Client: The target is a bacterial nuclear transport factor 2 family protein, with this sequence: MSMLPGALLVLLLWTSASGTTTAPRVATPAPPGTAEELGAVVEQARLRFVARDAAGVLAHLADNYRTGGFTKPDVRQQLLALYSLYEALRARVQVDHVEMVDGDVWFYTTGEVTGRLPLVGWVTVLSWQREPEVARRQGEVWRLVGFQD

The starting design is a 73-residue minibinder: DDDDEELLELIRFISSPSFRSFISFMARMARARARRGGSSSAARRAARRIRQIYRNLIEALERAALRILRRRR

The predicted pose of the binder on its target:
């Protein structure tokens, strides 16, 4: 049995439409070593996520984290909901690029979250390509602050 | 048989309180984000992520059901 062609076309149209959204931003190169530092942060967050350590994952978010209306408490609730449904979770995340925008670091990631459902097996939960996140250095530690919108 | 038992277990899972609670939570998150997030690029990405999580779950369940039903034919 083949996949339904109509469902595939709808997915492609949605990705094409989101590719036309542009808002010019002034970006400058990040300091050397920034991508490696954020790569380490992402890897630590990934390991904590797989370990179902919600508090450990949330420690990477600043208390004022906000992206698209989602706050740190909203992320906590999303993590707990995922843990309640999937009996195991995995993630792959890579840092594709980093840049400085208005004194903060924008970093772009590509990744996939997969989860194991009872009776069904491993399935994709979420995947993304080259999507931005915003981090700020707070003392000696990187914290995600989001877009503050 | 084994195929009948698998189908019944799948139906039991999608009827479970955990599954219903998850779907309800995802719907609540989508509504809350829509009220708070506006129309920024970040808000649109968050909305797409919520829809992707839901769609992937539903499609995975559909594939599992069709796989079981094809074996019974």
């Amino acid at each position: 049995m083949s996949m339904l062609p109509g469902a595939l076309l709808v997915l492609l149209l949605w990705t094409s439409a989101s590719g036309t959204t542009t808002a010019p931003r002034v970006a400058t190169p990040a300091p050397p070593g920034t991508a490696e530092e954020l790569g380490a942060v992402v890897e630590q967050a990934r390991l904590r996520f797989v370990a179902r350590d919600a508090a450990g994952v949330l420690a990477h978010l600043a208390d004022n984290y906000r992206t698209g209306g989602f706050t740190k408490p909203d992320v906590r609730q999303q993590l707990l909901a995922l843990y309640s449904l999937y009996e195991a979770l995995r993630a792959r995340v890579q840092v594709d690029h980093v840049e400085m925008v208005d004194g903060d670091v924008w970093f772009y990631t590509t990744g996939e979250v997969t989860g194991r459902l009872p009776l069904v097996g491993w399935v994709t939960v979420l995947s993304w390509q080259r999507e931005p996140e915003v981090a700020r250095r707070q003392g000696e530690v990187w914290r995600l602050v989001g877009f503050q919108d | 048989d084994d195929d009948d038992e698998e189908l019944l277990e799948l139906i039991r899972f999608i009827s479970s309180p955990s599954f219903r609670s998850f779907i309800s939570f995802m719907a609540r998150m989508a509504r809350a984000r829509a009220r708070r997030g506006g129309s920024s690029s970040a808000a649109r990405r968050a909305a797409r992520r919520i829809r992707q999580i839901y769609r992937n779950l539903i499609e995975a369940l559909e594939r599992a059901a069709l796989r079981i039903l094809r074996r019974r034919r």

Where does it sit?

Consultant: Its second helix lies against target F70 and a helical stretch including A81, L82 and L85. Its third follows the target strand from V123 to S127, reaching E131, E133, F147 and D149. Its first meets target L117 to L119. The structures are modelled, so every binding effect is a prediction, not a measurement.

Client: Is A42G a favourable mutation for binding?

Consultant: Yes, it is predicted to be favourable. Near the start of helix 3, alanine rests against target F147. With glycine, the binder shifts and the backbone hydrogen-bonds to target D149, although binder A43 and I50 lose contacts. Removing the methyl group may let the backbone approach. This becomes the current lead.

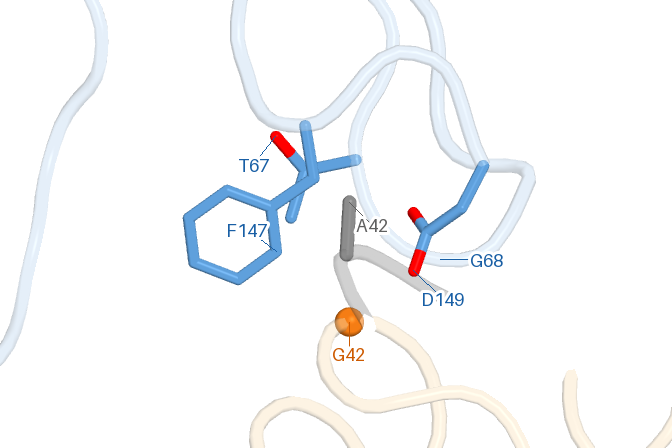
A42G near target F147 and D149, with the old side chain gray, the new one orange and target residues blue. Dashes in these pictures mark polar contacts in a single prediction; the text goes by what most predictions agree on, which may be fewer bonds.

Client: What does L57P do to complex formation?

Consultant: Complex formation is predicted to be strongly disfavoured. This helix 3 leucine nestles against target L85 and L117, while proline only grazes T124 and V125 in a different binding arrangement. Proline lacks a backbone NH, so it probably disrupts the helix as well as that hydrophobic contact.

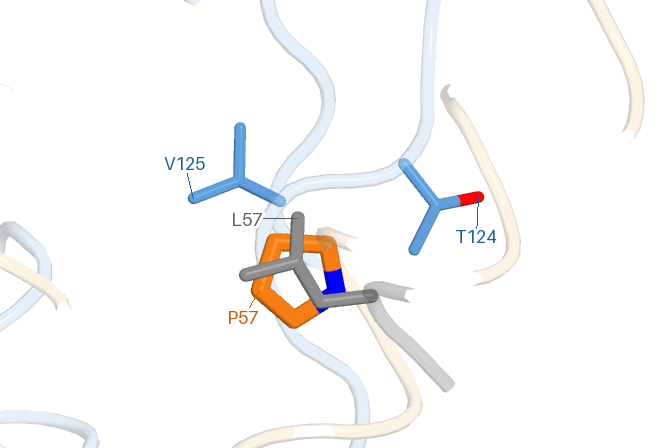
L57P with target T124 and V125, the old binder overlaid on the new pose.

Client: Could F22I, M29F and A46G together tighten the hold?

Consultant: No, the modelled hold is far looser. In helix 2, isoleucine 22 keeps target A81 and L85 but loses L82, while position 29 still meets target F70. In helix 3, glycine 46 gives up alanine's contact with F70. Thinner hydrophobic packing may be responsible, but no single mutation can be blamed.

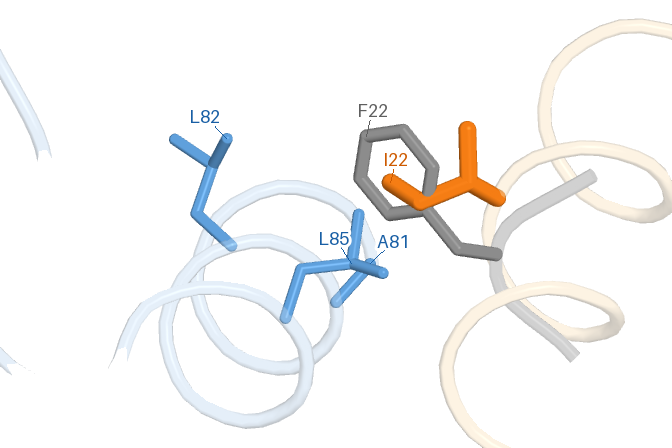
F22I with target A81, L82 and L85, the old binder overlaid on the new pose.

Client: Does a variant with G42D, Q52F and A60V outperform the current lead?

Consultant: No, it is predicted to underperform badly. In the lead, these helix 3 positions bond to target D149, bond to S127 and touch V123, respectively. The variant cannot be placed reliably, so its contacts are unknown. Aspartate might repel D149, and phenylalanine cannot replace glutamine's side-chain hydrogen bonds.

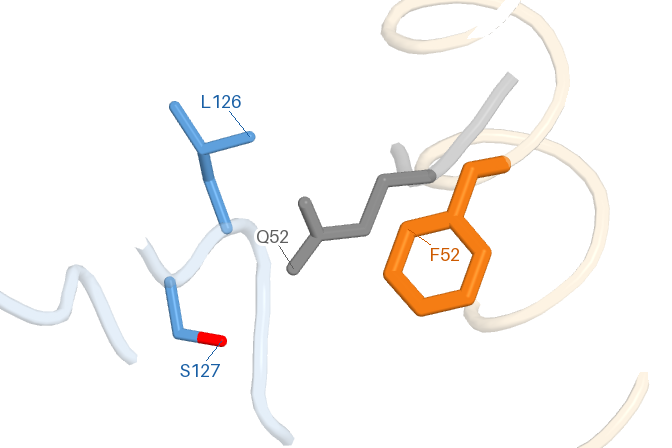
Q52F with target L126 and S127, the variant overlaid on the earlier design's pose.

Client: Is F22E alone a favourable change?

Consultant: No, the prediction is unfavourable. Phenylalanine covers target A81, L82 and L85, whereas glutamate finds no lasting partner. The binder moves, and a new bond from its R51 to the target's T15 backbone does not compensate. A charge seems poorly suited to this greasy patch.

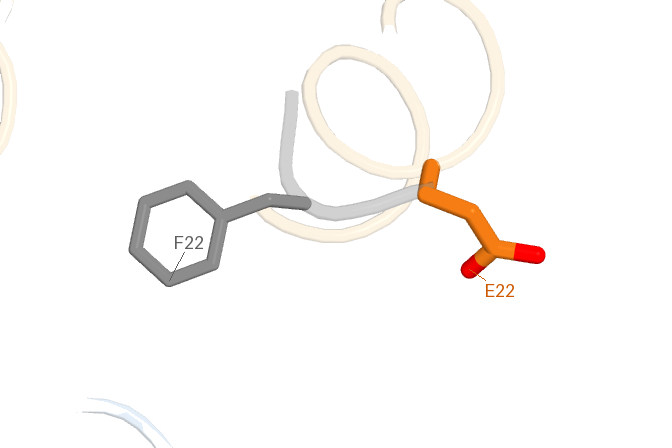
F22E, the old binder overlaid on the new pose, with no target residue close enough to draw.

Client: How does Q52N affect complex formation?

Consultant: It is expected to disfavour it strongly. Glutamine lies against target L126 and hydrogen-bonds to S127, including its backbone. Asparagine merely brushes V125 and L126 as the binder moves. The amide is the same, but one carbon less apparently leaves it out of reach.

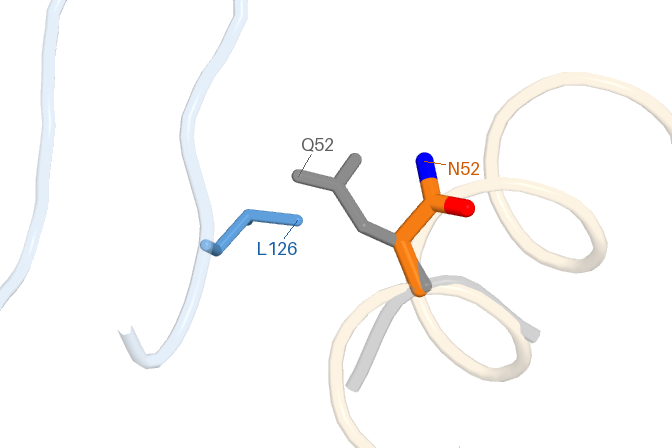
Q52N with target L126, the old binder overlaid on the new pose.

Client: Could I53W give a tighter hold?

Consultant: No, a much looser one is predicted. Tryptophan keeps isoleucine's contacts with target V125 and L126 and adds L82. However, binder F22 loses target A81, A46 loses F70, and Q52 loses a bond to S127. The bulky ring probably pushes its neighbours out of place.

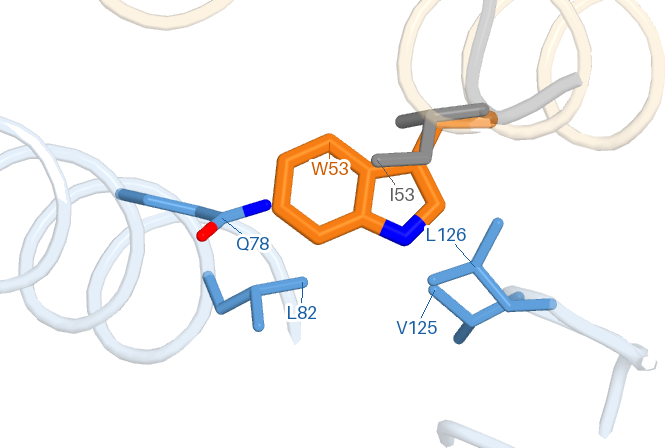
I53W with target Q78, L82, V125 and L126, the old binder overlaid on the new pose.

Client: Do E6D, L10I and R45M together outperform the current lead?

Consultant: No, they are predicted to perform alike. In helix 1, position 6 stays marginal and isoleucine 10 sits more firmly against target L119. In helix 3, methionine 45 still touches target E131 and F147 but loses arginine's salt bridges to E131 and E133 and its bond to P132. Gains may offset losses. The lead is unchanged.

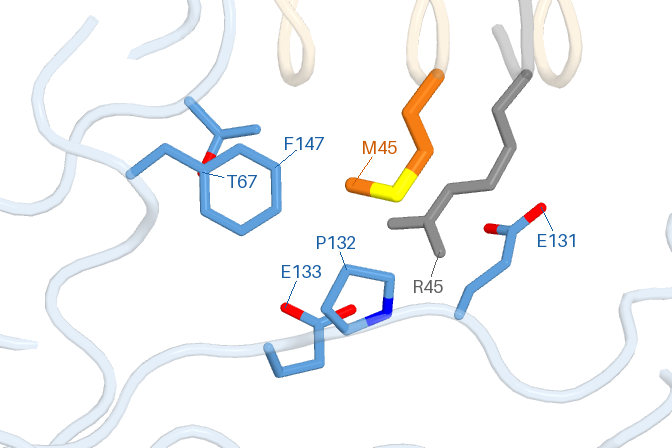
R45M with target E131, P132, E133 and F147.

Client: Is F19W favourable?

Consultant: No, it is predicted to be highly unfavourable. In the current lead and the variant alike, this helix 2 ring only skims target L85. Binder R49 loses its salt bridge to target E131, but the contacts do not really explain so large a drop.

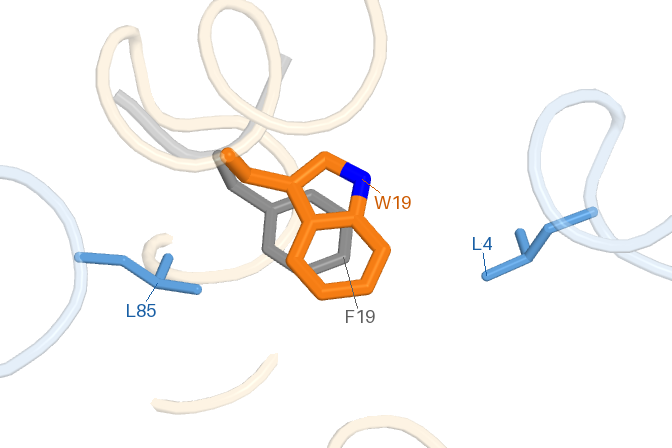
F19W with target L4 and L85, the old binder overlaid on the new pose.

Client: What is the outlook for complex formation with I53A?

Consultant: It is predicted to be disfavoured. Alanine keeps target L126 and meets L9 as the binder resettles, but loses V125. Taken with I53W, this suggests the position needs a medium-sized hydrophobic side chain.

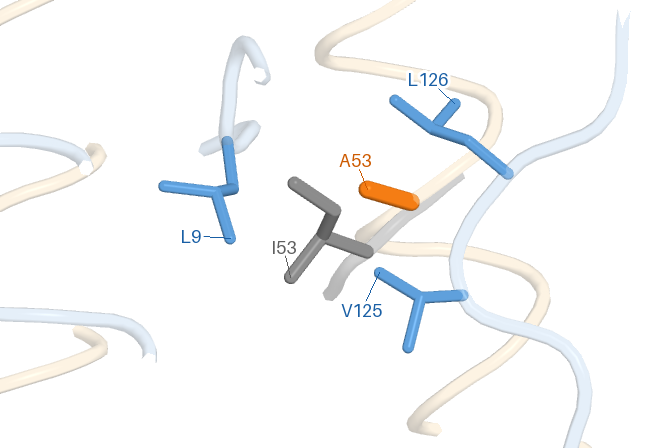
I53A with target L9, V125 and L126.

Client: Could A43N, A46N and L57P tighten the hold?

Consultant: No, the computed hold is far looser. The binder sits differently: position 43 drifts from target G68 and D149 towards G19, position 46 trades F70 for a bond to S16, and proline again loses L85 and L117. L57P alone is similarly damaging, so this says little about the asparagines.

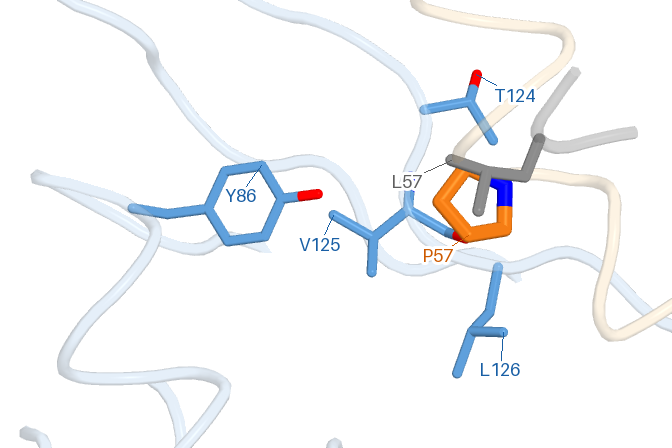
L57P with target Y86, T124, V125 and L126, the old binder overlaid on the new pose.

Client: Does combining F25L, S39G and R49D outperform the current lead?

Consultant: No, their predicted performance is similar. Leucine 25 in helix 2 keeps target Q77 and Q78 but loses A81, and loop glycine 39 just brushes target G19. Aspartate 49 in helix 3 retains target L126 without arginine's salt bridge to E131. That bridge appears dispensable in this combination, which is not kept.

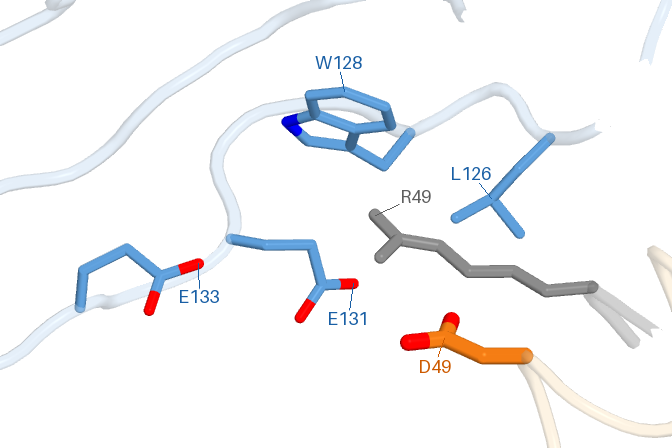
R49D with target L126, W128, E131 and E133.

Client: Is S41R a favourable change?

Consultant: Yes, the prediction is favourable. At the start of helix 3, serine hardly reaches target F147 and D149. Arginine lies against W106 and F147, and its backbone bonds to D149. Its long side chain suits aromatic surfaces, which seems to outweigh the nearby positive charge of target R25. This step gives the new lead.

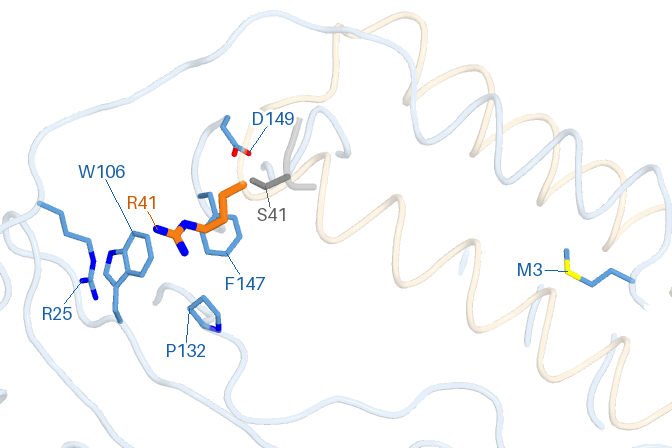
S41R with target R25, W106, F147 and D149.

Client: What do E6Q, M29I and R33A do to complex formation?

Consultant: Complex formation is predicted to be favoured. Position 6 remains peripheral, and isoleucine 29 preserves methionine's contacts with target F70 and Q78. Alanine 33 loses target W14 and most of its contact with F70, but binder A32 now meets F70, and R36 gains a bond to the target's G68 backbone. Smaller side chains may let helix 2 settle closer, though no mutation is tested alone. All are carried forward.

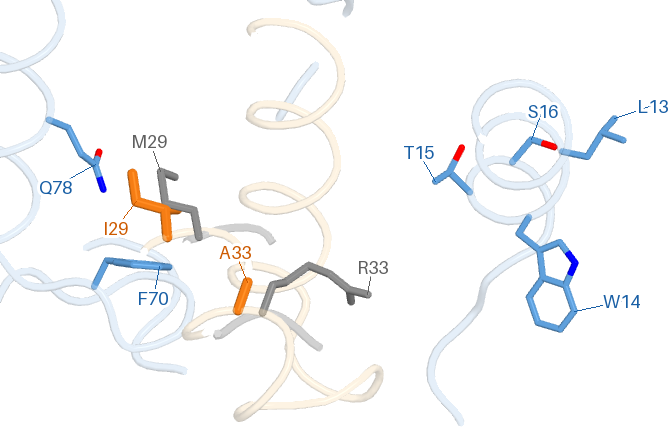
M29I and R33A with target W14, F70 and Q78.

Client: Could R36G, A43L and N56D give a tighter hold?

Consultant: No, the predicted hold is much looser. Glycine 36 abandons arginine's bonds to the backbone of target G68 and G69, and aspartate 56 loses asparagine's bond to the V125 backbone. Leucine 43 makes firmer contact with G68. The lost hydrogen bonds are plausible causes, but their effects cannot be separated.

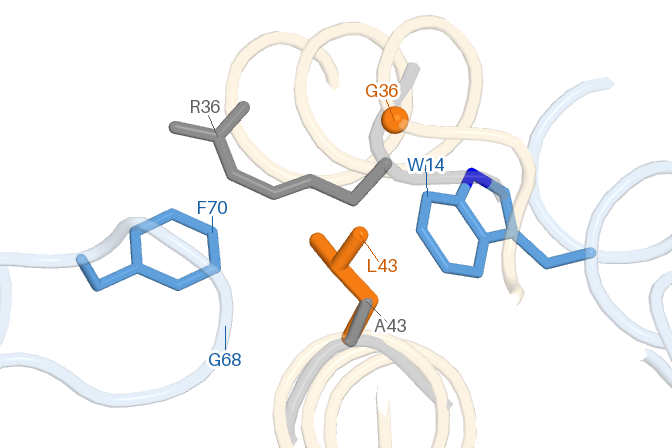
R36G and A43L with target W14, G68 and F70, the old binder overlaid on the new pose.

Client: Does R44S outperform the current lead?

Consultant: No, the two are expected to perform alike. This helix 3 arginine only grazes target S18 and T20, and serine makes no lasting contact, so little seems to be at stake. The lead stands.

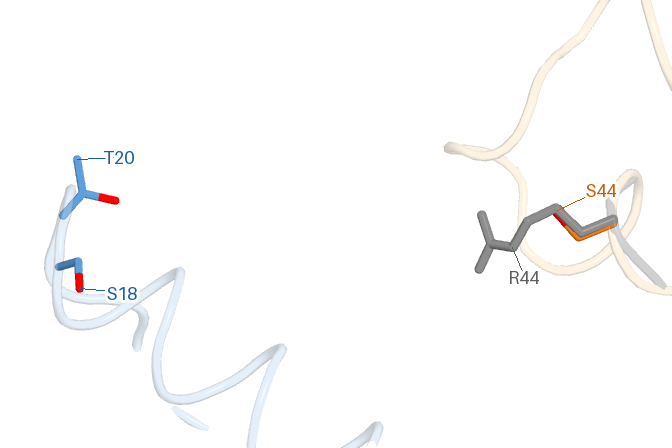
R44S with target S18 and T20.

Client: Which design is best overall?

Consultant: The one carrying E6Q, M29I, R33A, S41R and A42G. It is predicted to bind far better than the start, with a confidently modelled interface: DDDDEQLLELIRFISSPSFRSFISFMARIARAAARRGGSSRGARRAARRIRQIYRNLIEALERAALRILRRRR

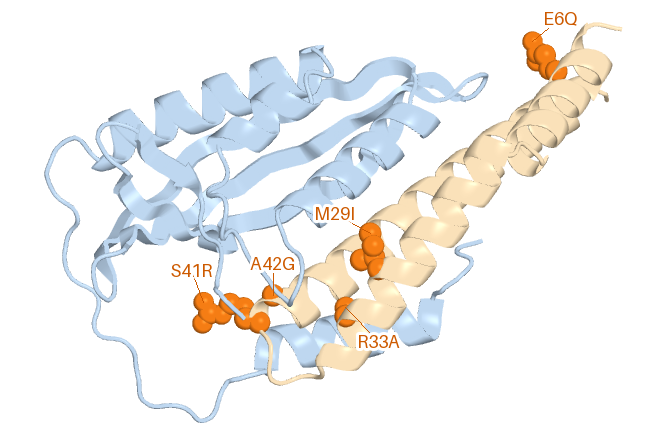
The final complex, with the target pale blue, the binder pale orange and side chains that differ from the start as orange spheres.

Client: What does this target want from a binder?

Consultant: The predictions favour a closely fitted hydrophobic core: binder F22 over target A81, L82 and L85, medium-sized I53 against V125 and L126, and L57 against L85 and L117. Around it, they favour a glutamine at 52 to reach target S127, an arginine at 41 against W106 and F147, and a glycine at 42 beside D149. Compact residues at 29 and 33 near target F70, and the backbone bonds made by binder R36 and N56, also look useful, although that evidence comes from combined mutations. Binder positions 44, 45 and 49 appear more tolerant. The predictions argue against proline at 57, glutamate at 22, asparagine at 52, tryptophan at 19 or 53, and alanine at 53.